# A nanobody against a GrpB family protein

The surface at issue was a mostly helical stretch of a GrpB family protein from Eubacteriales, together with its N-terminal tail. It offered a nanobody a mixture of aromatic, aliphatic and polar side chains.

Target sequence: MDSVAWNNYINFRDYLNTFTDKAKLYDSHKQKLALQFEDNRKIYTQRKQELINILLEEARLWRINT

Starting nanobody: QVQLVETGGGLVQAGGSLRLSCAASGNISGIDMMGWFRQAPGKQRELVAAINSDGNTDYADSVKGRFTISRDNTKGSVYLQMNSLKPEDTAVYYCAALQLGSSGRVYEYWGRGTQVTVSS

A model of the two together, with the target as the first chain:
Amino acid sequence: MDSVAWNNYINFRDYLNTFTDKAKLYDSHKQKLALQFEDNRKIYTQRKQELINILLEEARLWRINT
Amino acid sequence: QVQLVETGGGLVQAGGSLRLSCAASGNISGIDMMGWFRQAPGKQRELVAAINSDGNTDYADSVKGRFTISRDNTKGSVYLQMNSLKPEDTAVYYCAALQLGSSGRVYEYWGRGTQVTVSS
Repeated sequence: MDSVAWNNYINFRDYLNTFTDKAKLYDSHKQKLALQFEDNRKIYTQRKQELINILLEEARLWRINT
Repeated sequence: QVQLVETGGGLVQAGGSLRLSCAASGNISGIDMMGWFRQAPGKQRELVAAINSDGNTDYADSVKGRFTISRDNTKGSVYLQMNSLKPEDTAVYYCAALQLGSSGRVYEYWGRGTQVTVSS
């Protein structure tokens, strides 16, 4: 048995540690979302999760293809 | 920056129950995934149960219906209720955590483990 959820976060770590431009993009987009949705934490949280999900999938594909 | 300490292990008869606790200390902000792994002598370490900050859980097939993972996000604590224990559950149980830091960094932490022994 393996944990797909656990491995996704390991891939996320390795991907963003490898590609500093992706790490900077994550940080800058998260900051922009926090400012844009300052008065609406629910929407901020949803949009932040959408960003995280995109990067998780990129990290999974990167791991498979390397 | 995070230390994990397991408690609650011990010797128990088959069919019995134990509750494992894992306390996180240090800078626990950003811990997203926590879980329990186990390793029996001569075997590979395997995931037992994991829980994320939203409360979503994942279990090994061998423990489904018998073990329950739970979490106190405010304390950074995770618990494993183990019911209907079998000799096959004998192992060192490790607490683990994944912390999401700045710039997308993810840090992995492990406890030192606690022995669970299930006698027939």

All structures and effects on binding here were computational predictions, not measurements. Residues are numbered sequentially along each chain, without an antibody numbering scheme. Each mutant was built on and compared with the best design so far, the baseline. The first baseline was the starting nanobody, which could not be placed confidently on the target.

## M33P

The predicted affinity of the M33P mutant came out about even with the baseline. Neither methionine nor proline at this CDR1 position gave a reliable pose, so there were no contacts to compare. The baseline stood.

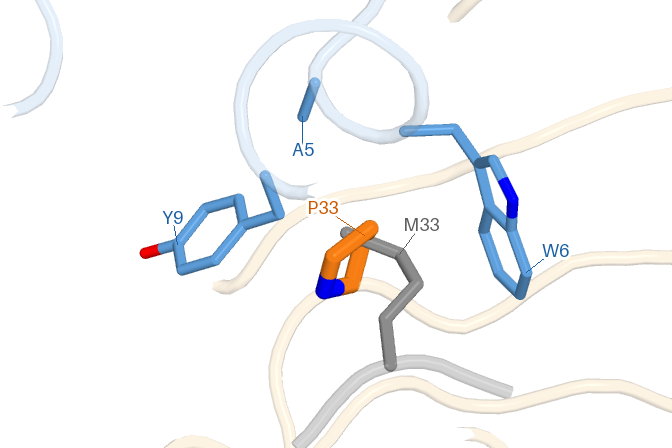
M33P near target Ala5, Trp6 and Tyr9, with the old side chain in gray, the new one in orange and target residues in blue. The close-ups each come from a single predicted structure, whose polar contacts are dashed; the text goes by what most predictions agree on, which may be fewer bonds.

## D32M/Y59V

The binder carrying D32M/Y59V showed a large gain in predicted affinity. A defined pose emerged, with Met32 in CDR1 lying against target Tyr9 and Phe12, while Val59 in CDR2 made no consistent contact. Replacing a carboxylate with a flexible, nonpolar chain plausibly suited those aromatic rings, although the two mutations were not tested apart. Both entered the baseline.

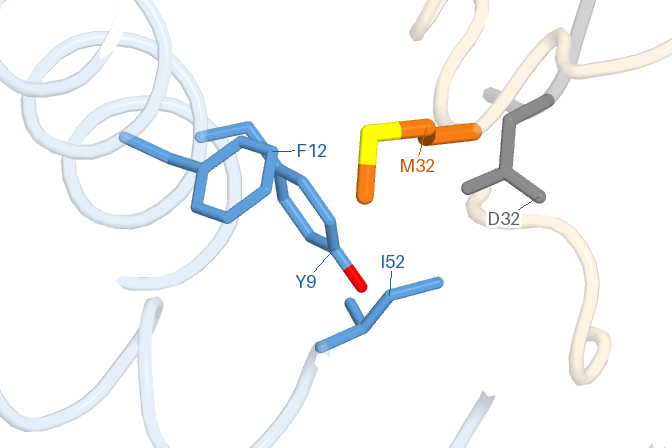
D32M with target Tyr9, Phe12 and Ile52.

## D58K/G104N

D58K/G104N was a steep regression in predicted binding. Asp58 in CDR2 had rested against target Ser3 and Ala5, and Gly104 in CDR3 had grazed target Leu16, Ala23 and Tyr26. With a charge reversed at one site and a side chain added at the other, the pose became uncertain. Either could have been responsible.

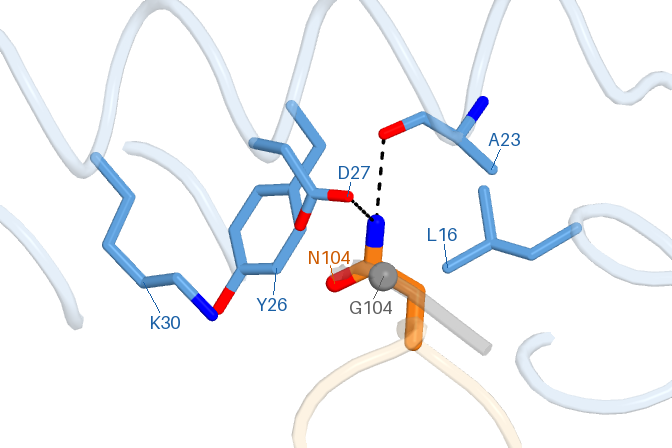
G104N with target Leu16, Ala23, Tyr26, Asp27 and Lys30.

## N52F

Bearing N52F, the binder was predicted to bind far less strongly. Asn52 in CDR2 had packed against target Tyr9 and hydrogen-bonded to it. Phenylalanine could not make that bond, and no dependable pose remained. In this background, the polar contact may have mattered, or the ring may have lacked room.

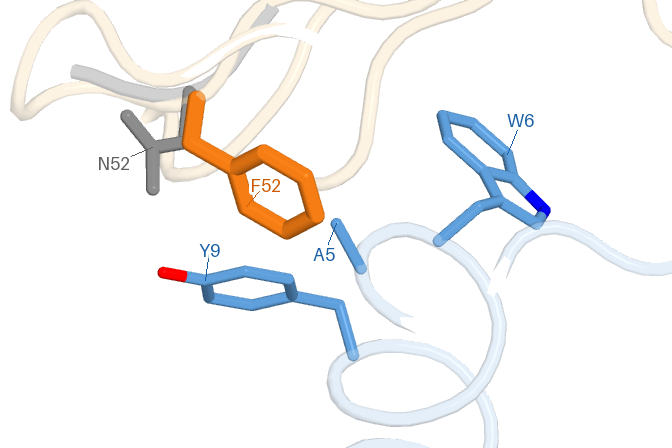
N52F laid onto the earlier design's pose, with target Ala5, Trp6 and Tyr9.

## A50E

Carrying A50E, the binder was severely impaired in modelled binding. The methyl group of Ala50 in CDR2 had sat against target Trp6, and the mutant had no settled position. A longer, charged side chain was probably hard to bury beside the indole ring.

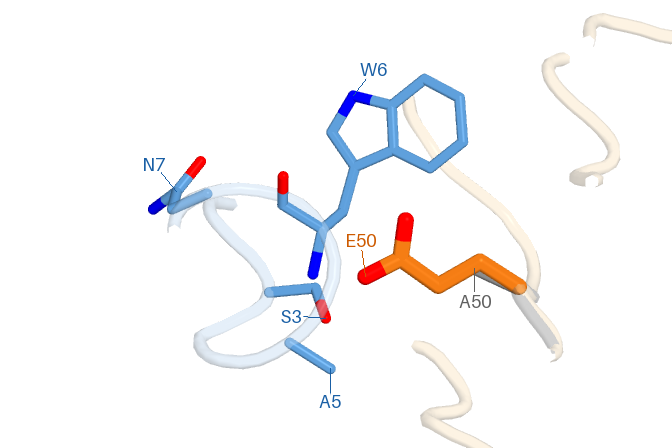
A50E laid onto the earlier design's pose, with target Ser3, Ala5, Trp6 and Asn7.

## G35T/R105V

The computed affinity of G35T/R105V came out far behind the baseline. Gly35 in CDR1 had only brushed target Trp6, and Arg105 in CDR3 had lightly touched target Asn17 and Ala23. These slight contacts did not explain why the pose was lost, though either β-branched replacement could have strained the local structure.

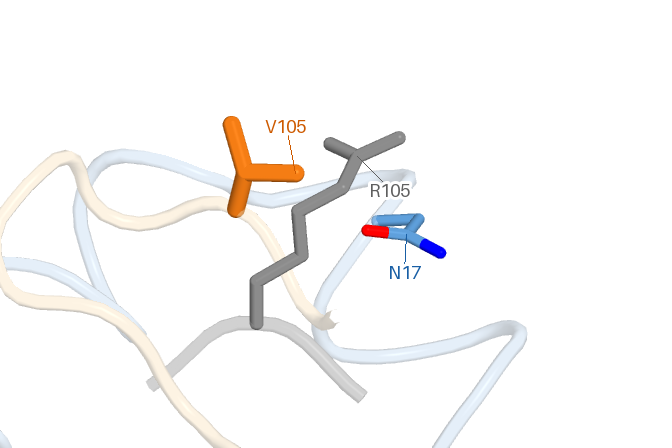
R105V with target Asn17.

## G104N

With G104N alone, the binder showed a large loss of predicted affinity. The glycine's glancing contacts with target Leu16, Ala23 and Tyr26 gave way to an unreliable pose. CDR3 may have needed glycine's small size or backbone freedom here. This mutation was enough to account for the D58K/G104N result, leaving the effect of D58K unknown.

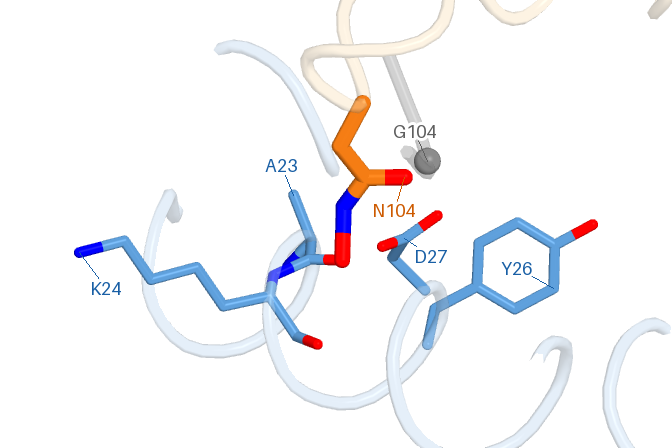
G104N with target Ala23, Lys24, Tyr26 and Asp27.

## M33P

M33P, now on the D32M/Y59V background, was an improvement in predicted binding. Binder Met33 had contacted target Ala5, Trp6 and Tyr9, and proline kept the aromatic partners while giving up Ala5. Elsewhere, binder Ala50 lost its packing on Trp6, and binder Asn52 its hydrogen bond to Tyr9.

The contacts therefore did not explain the gain. Proline may have stiffened CDR1 in a useful shape, a benefit that perhaps showed only once the binder had a defined pose. M33P joined the baseline.

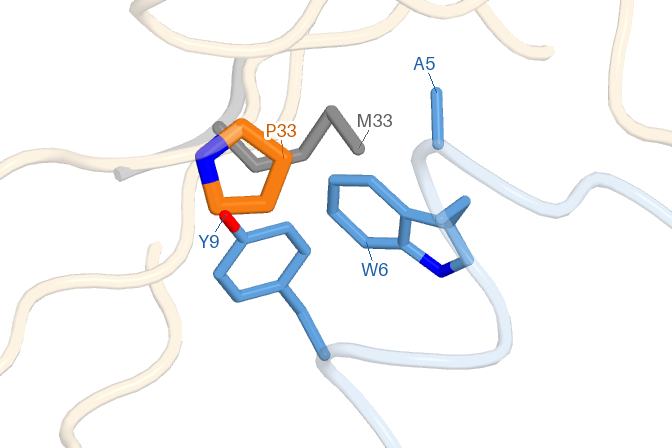
M33P with target Ala5, Trp6 and Tyr9.

## L100Y

Bearing L100Y, the binder was expected to bind much less strongly. Leu100 in CDR3 had nestled among target Phe12, Tyr26 and Ile52, whereas the tyrosine mutant could not be placed with confidence. This hydrophobic patch probably could not accommodate a longer, rigid ring tipped with a hydroxyl.

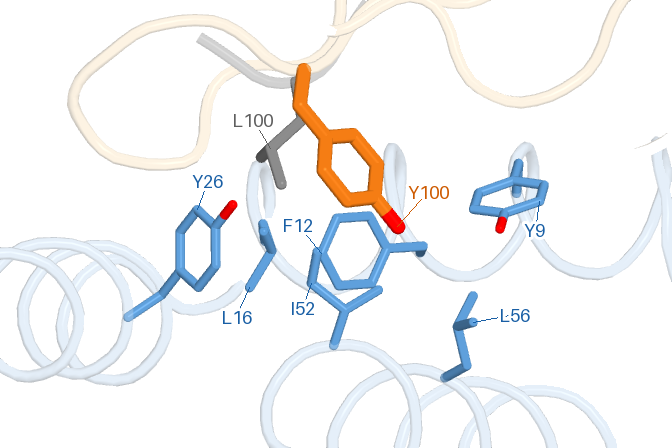
L100Y with target Tyr9, Phe12, Leu16, Tyr26, Ile52 and Leu56.

## G35I/L98I

Carrying G35I/L98I, the binder was greatly impaired in predicted binding. Binder Gly35 had skimmed target Trp6, while Leu98 in CDR3 had lain against target Trp6, Tyr9 and Ile10. The mutant lacked a clear pose. Crowding at position 35 would fit the G35T/R105V result too, but the shifted branch point at position 98 could also have spoiled the fit.

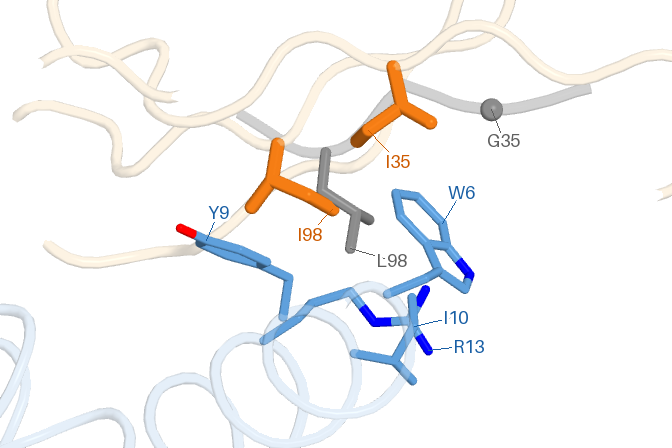
G35I/L98I with target Trp6, Tyr9, Ile10 and Arg13.

## N52F/E108D

The predicted affinity of N52F/E108D came out ahead of the baseline, and both mutations were carried forward. Binder Asn52 had by then been only just in reach of target Tyr9, whereas Phe52 packed against target Ala5, Trp6 and Tyr9. In CDR3, the shorter Asp108 kept the glutamate's salt bridge with target Arg13 and also packed against it.

The surrounding interface shifted. Binder Leu47 and Ala50 picked up target Trp6, and binder Ala60 reached target Met1. Binder Ala96 and Leu98 let go of Trp6, and Leu98 also left target Ile10.

Why the reversal from N52F alone? With Pro33 in place, the Asn52 hydrogen bond was already gone, and the smaller residue may have left room for a ring. E108D might equally have contributed, so neither mutation could take sole credit.

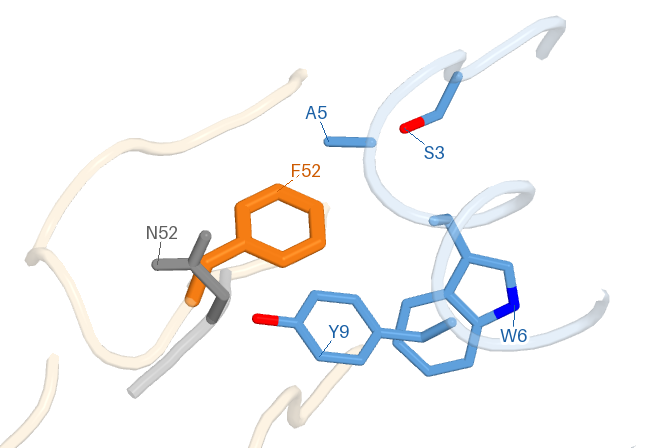
N52F with target Ser3, Ala5, Trp6 and Tyr9.

## M34I/S103Y

The binder carrying M34I/S103Y showed a marked loss of computed affinity. In CDR1, Ile34 grazed target Trp6 just as methionine had. In CDR3, Tyr103 kept the serine's light contacts with target Ala23 and Asp27 but lost that with Tyr26. So small a contact change did not explain so large a drop.

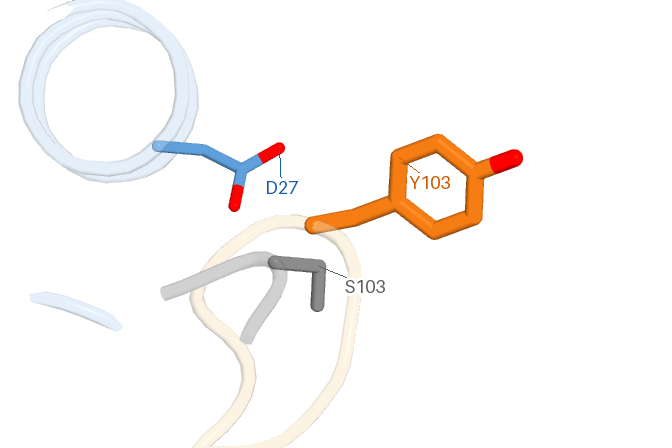
S103Y with target Asp27.

## L100V

L100V was a regression in predicted binding. Valine still met target Phe12 and Tyr26 but fell short of target Ile52, and the backbone hydrogen bond from binder Ser102 to target Lys30 disappeared. Binder Met32 gained contact with target Ile52, and binder Ser53 formed hydrogen bonds to target Tyr9 and Gln49, without making up the difference. Together with L100Y, this suggested that leucine was about the size the patch needed.

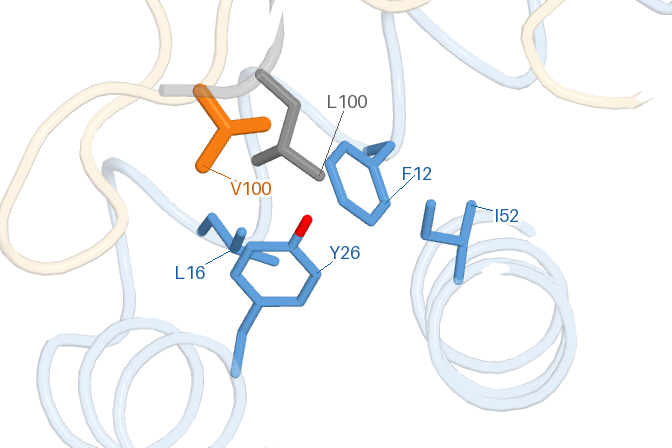
L100V with target Phe12, Leu16, Tyr26 and Ile52.

## A50D/G101L

Bearing A50D/G101L, the binder was predicted to bind far more weakly. Binder Ala50 had packed against target Trp6, Gly101 in CDR3 had brushed target Tyr26, and the mutant had no trustworthy pose. A carboxylate beside Trp6 echoed A50E, although replacing a loop glycine with leucine could also have hurt.

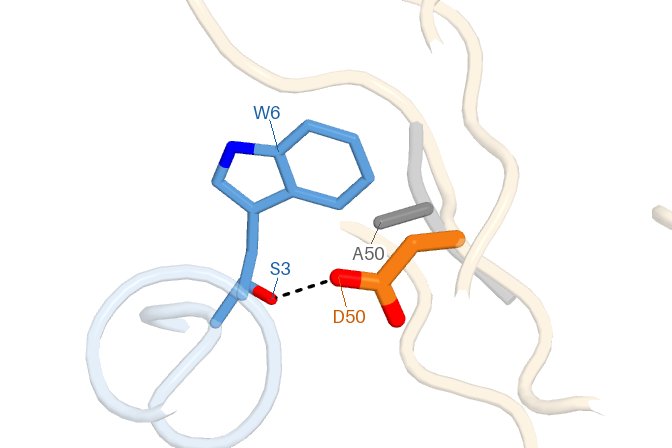
A50D with target Ser3 and Trp6.

## S103Y/R105L

Carrying S103Y/R105L, the binder was badly impaired in modelled binding. Binder Ser103 had skirted target Ala23, Tyr26 and Asp27, and binder Arg105 had leaned on target Asn17. Afterwards the placement was uncertain. Bulkier or less polar residues may have suited this partly polar edge poorly, but neither position was ever changed alone.

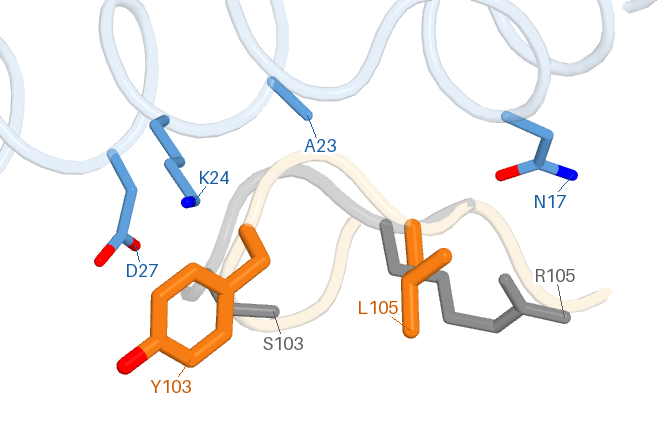
S103Y/R105L with target Asn17, Ala23, Lys24 and Asp27.

## F52D/G104P

The predicted affinity of F52D/G104P came out far behind, with no reliable pose. Aspartate put a charge where binder Phe52 had covered target Ala5, Trp6 and Tyr9. Proline constrained the backbone where binder Gly104 had passed target Leu16, Ala23 and Tyr26, a position already sensitive to asparagine. Either was a plausible cause.

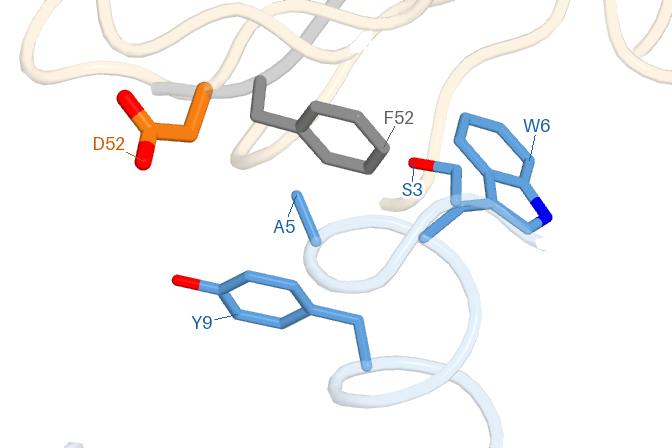
F52D with target Ser3, Ala5, Trp6 and Tyr9.

## F52H/L98N

The binder carrying F52H/L98N showed a sharp loss of predicted affinity. Binder Phe52 had contacted target Ala5, Trp6 and Tyr9, and binder Leu98 had also met Tyr9. The pose did not survive. Histidine kept a ring and asparagine a similar shape, but both were more polar, which probably suited this aromatic face poorly.

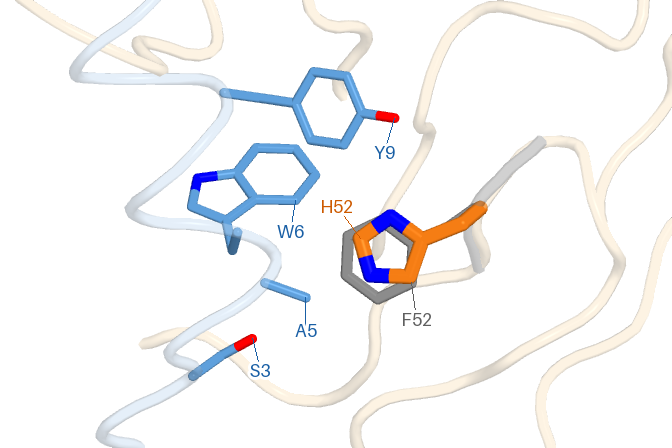
F52H laid onto the earlier design's pose, with target Ser3, Ala5, Trp6 and Tyr9.

## P33L/V59G

P33L/V59G was a major regression in computed binding. Binder Pro33 had sat against target Trp6 and Tyr9, binder Val59 had just touched target Met1, and the mutant could not be positioned confidently. Both mutations would have loosened the backbone, and leucine may also have crowded binder Phe52.

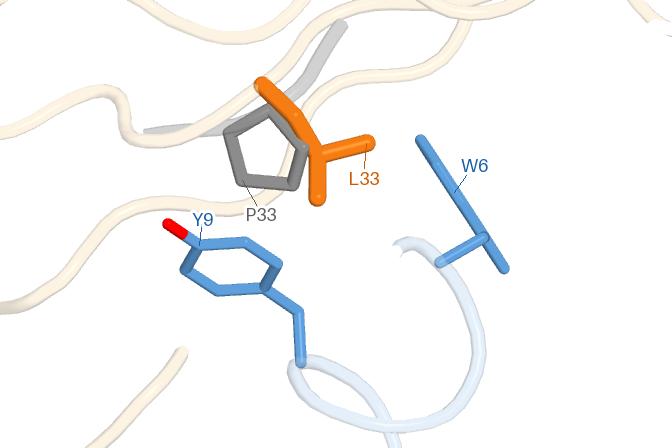
P33L laid onto the earlier design's pose, with target Trp6 and Tyr9.

## L98R/L100R

Bearing L98R/L100R, the binder was expected to bind much less strongly. Binder Leu98 had covered target Tyr9, and binder Leu100 had met target Phe12, Tyr26 and Ile52. With arginines there, no convincing pose remained. Burying long, charged side chains on hydrophobic surface near target Arg13 was probably costly.

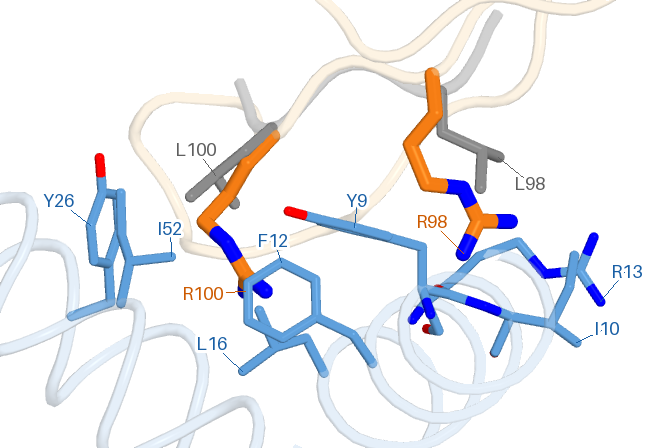
L98R/L100R laid onto the earlier design's pose, with target Tyr9, Ile10, Phe12, Arg13, Leu16, Tyr26 and Ile52.

## The final design

The best design carried D32M/M33P/N52F/Y59V/E108D. It had a confidently modelled interface and was predicted to bind far better than the starting nanobody.

Final nanobody: QVQLVETGGGLVQAGGSLRLSCAASGNISGIMPMGWFRQAPGKQRELVAAIFSDGNTDVADSVKGRFTISRDNTKGSVYLQMNSLKPEDTAVYYCAALQLGSSGRVYDYWGRGTQVTVSS

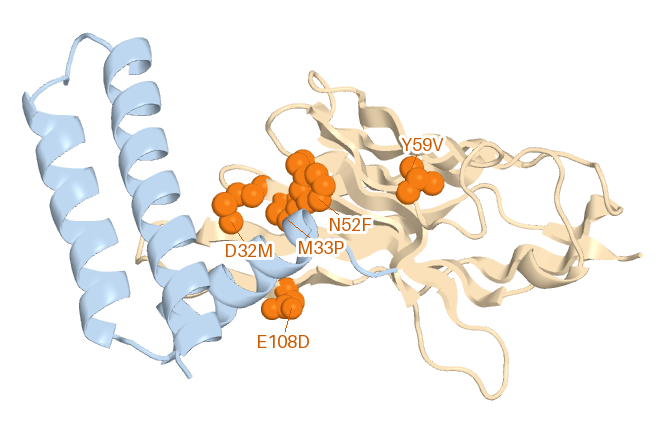
The final complex, with the target in pale blue, the binder in pale orange and the side chains that differ from the start as orange spheres.

## What this target wants

The predictions favored nonpolar cover for target Trp6, Tyr9 and Phe12. The binder supplied it with Met32, Pro33, Ala50, Phe52 and Leu98, helped by framework Phe37 and Leu47. Phe52 was favored only alongside Pro33 and Asp108. Against target Phe12, Tyr26 and Ile52, leucine at binder position 100 did better than the smaller valine or the larger tyrosine.

Polar contacts framed this core. Binder Asp108 formed a salt bridge with target Arg13, and binder Asp58 hydrogen-bonded to target Ser3. Backbone hydrogen bonds linked binder Ser102 to target Lys30 and binder Val106 to target Asn17, with Val106 also packing against target Phe12, Arg13 and Leu16.

The predictions argued most directly against glutamate at binder position 50 and asparagine in place of Gly104. Paired mutations suggested, less firmly, avoiding charge at binder positions 52, 98 and 100 and added bulk at 35, 101 and 103. Overall, they favored closely fitted hydrophobic side chains on the target's aromatics, an acid facing its Arg13, and a CDR3 that kept its glycines.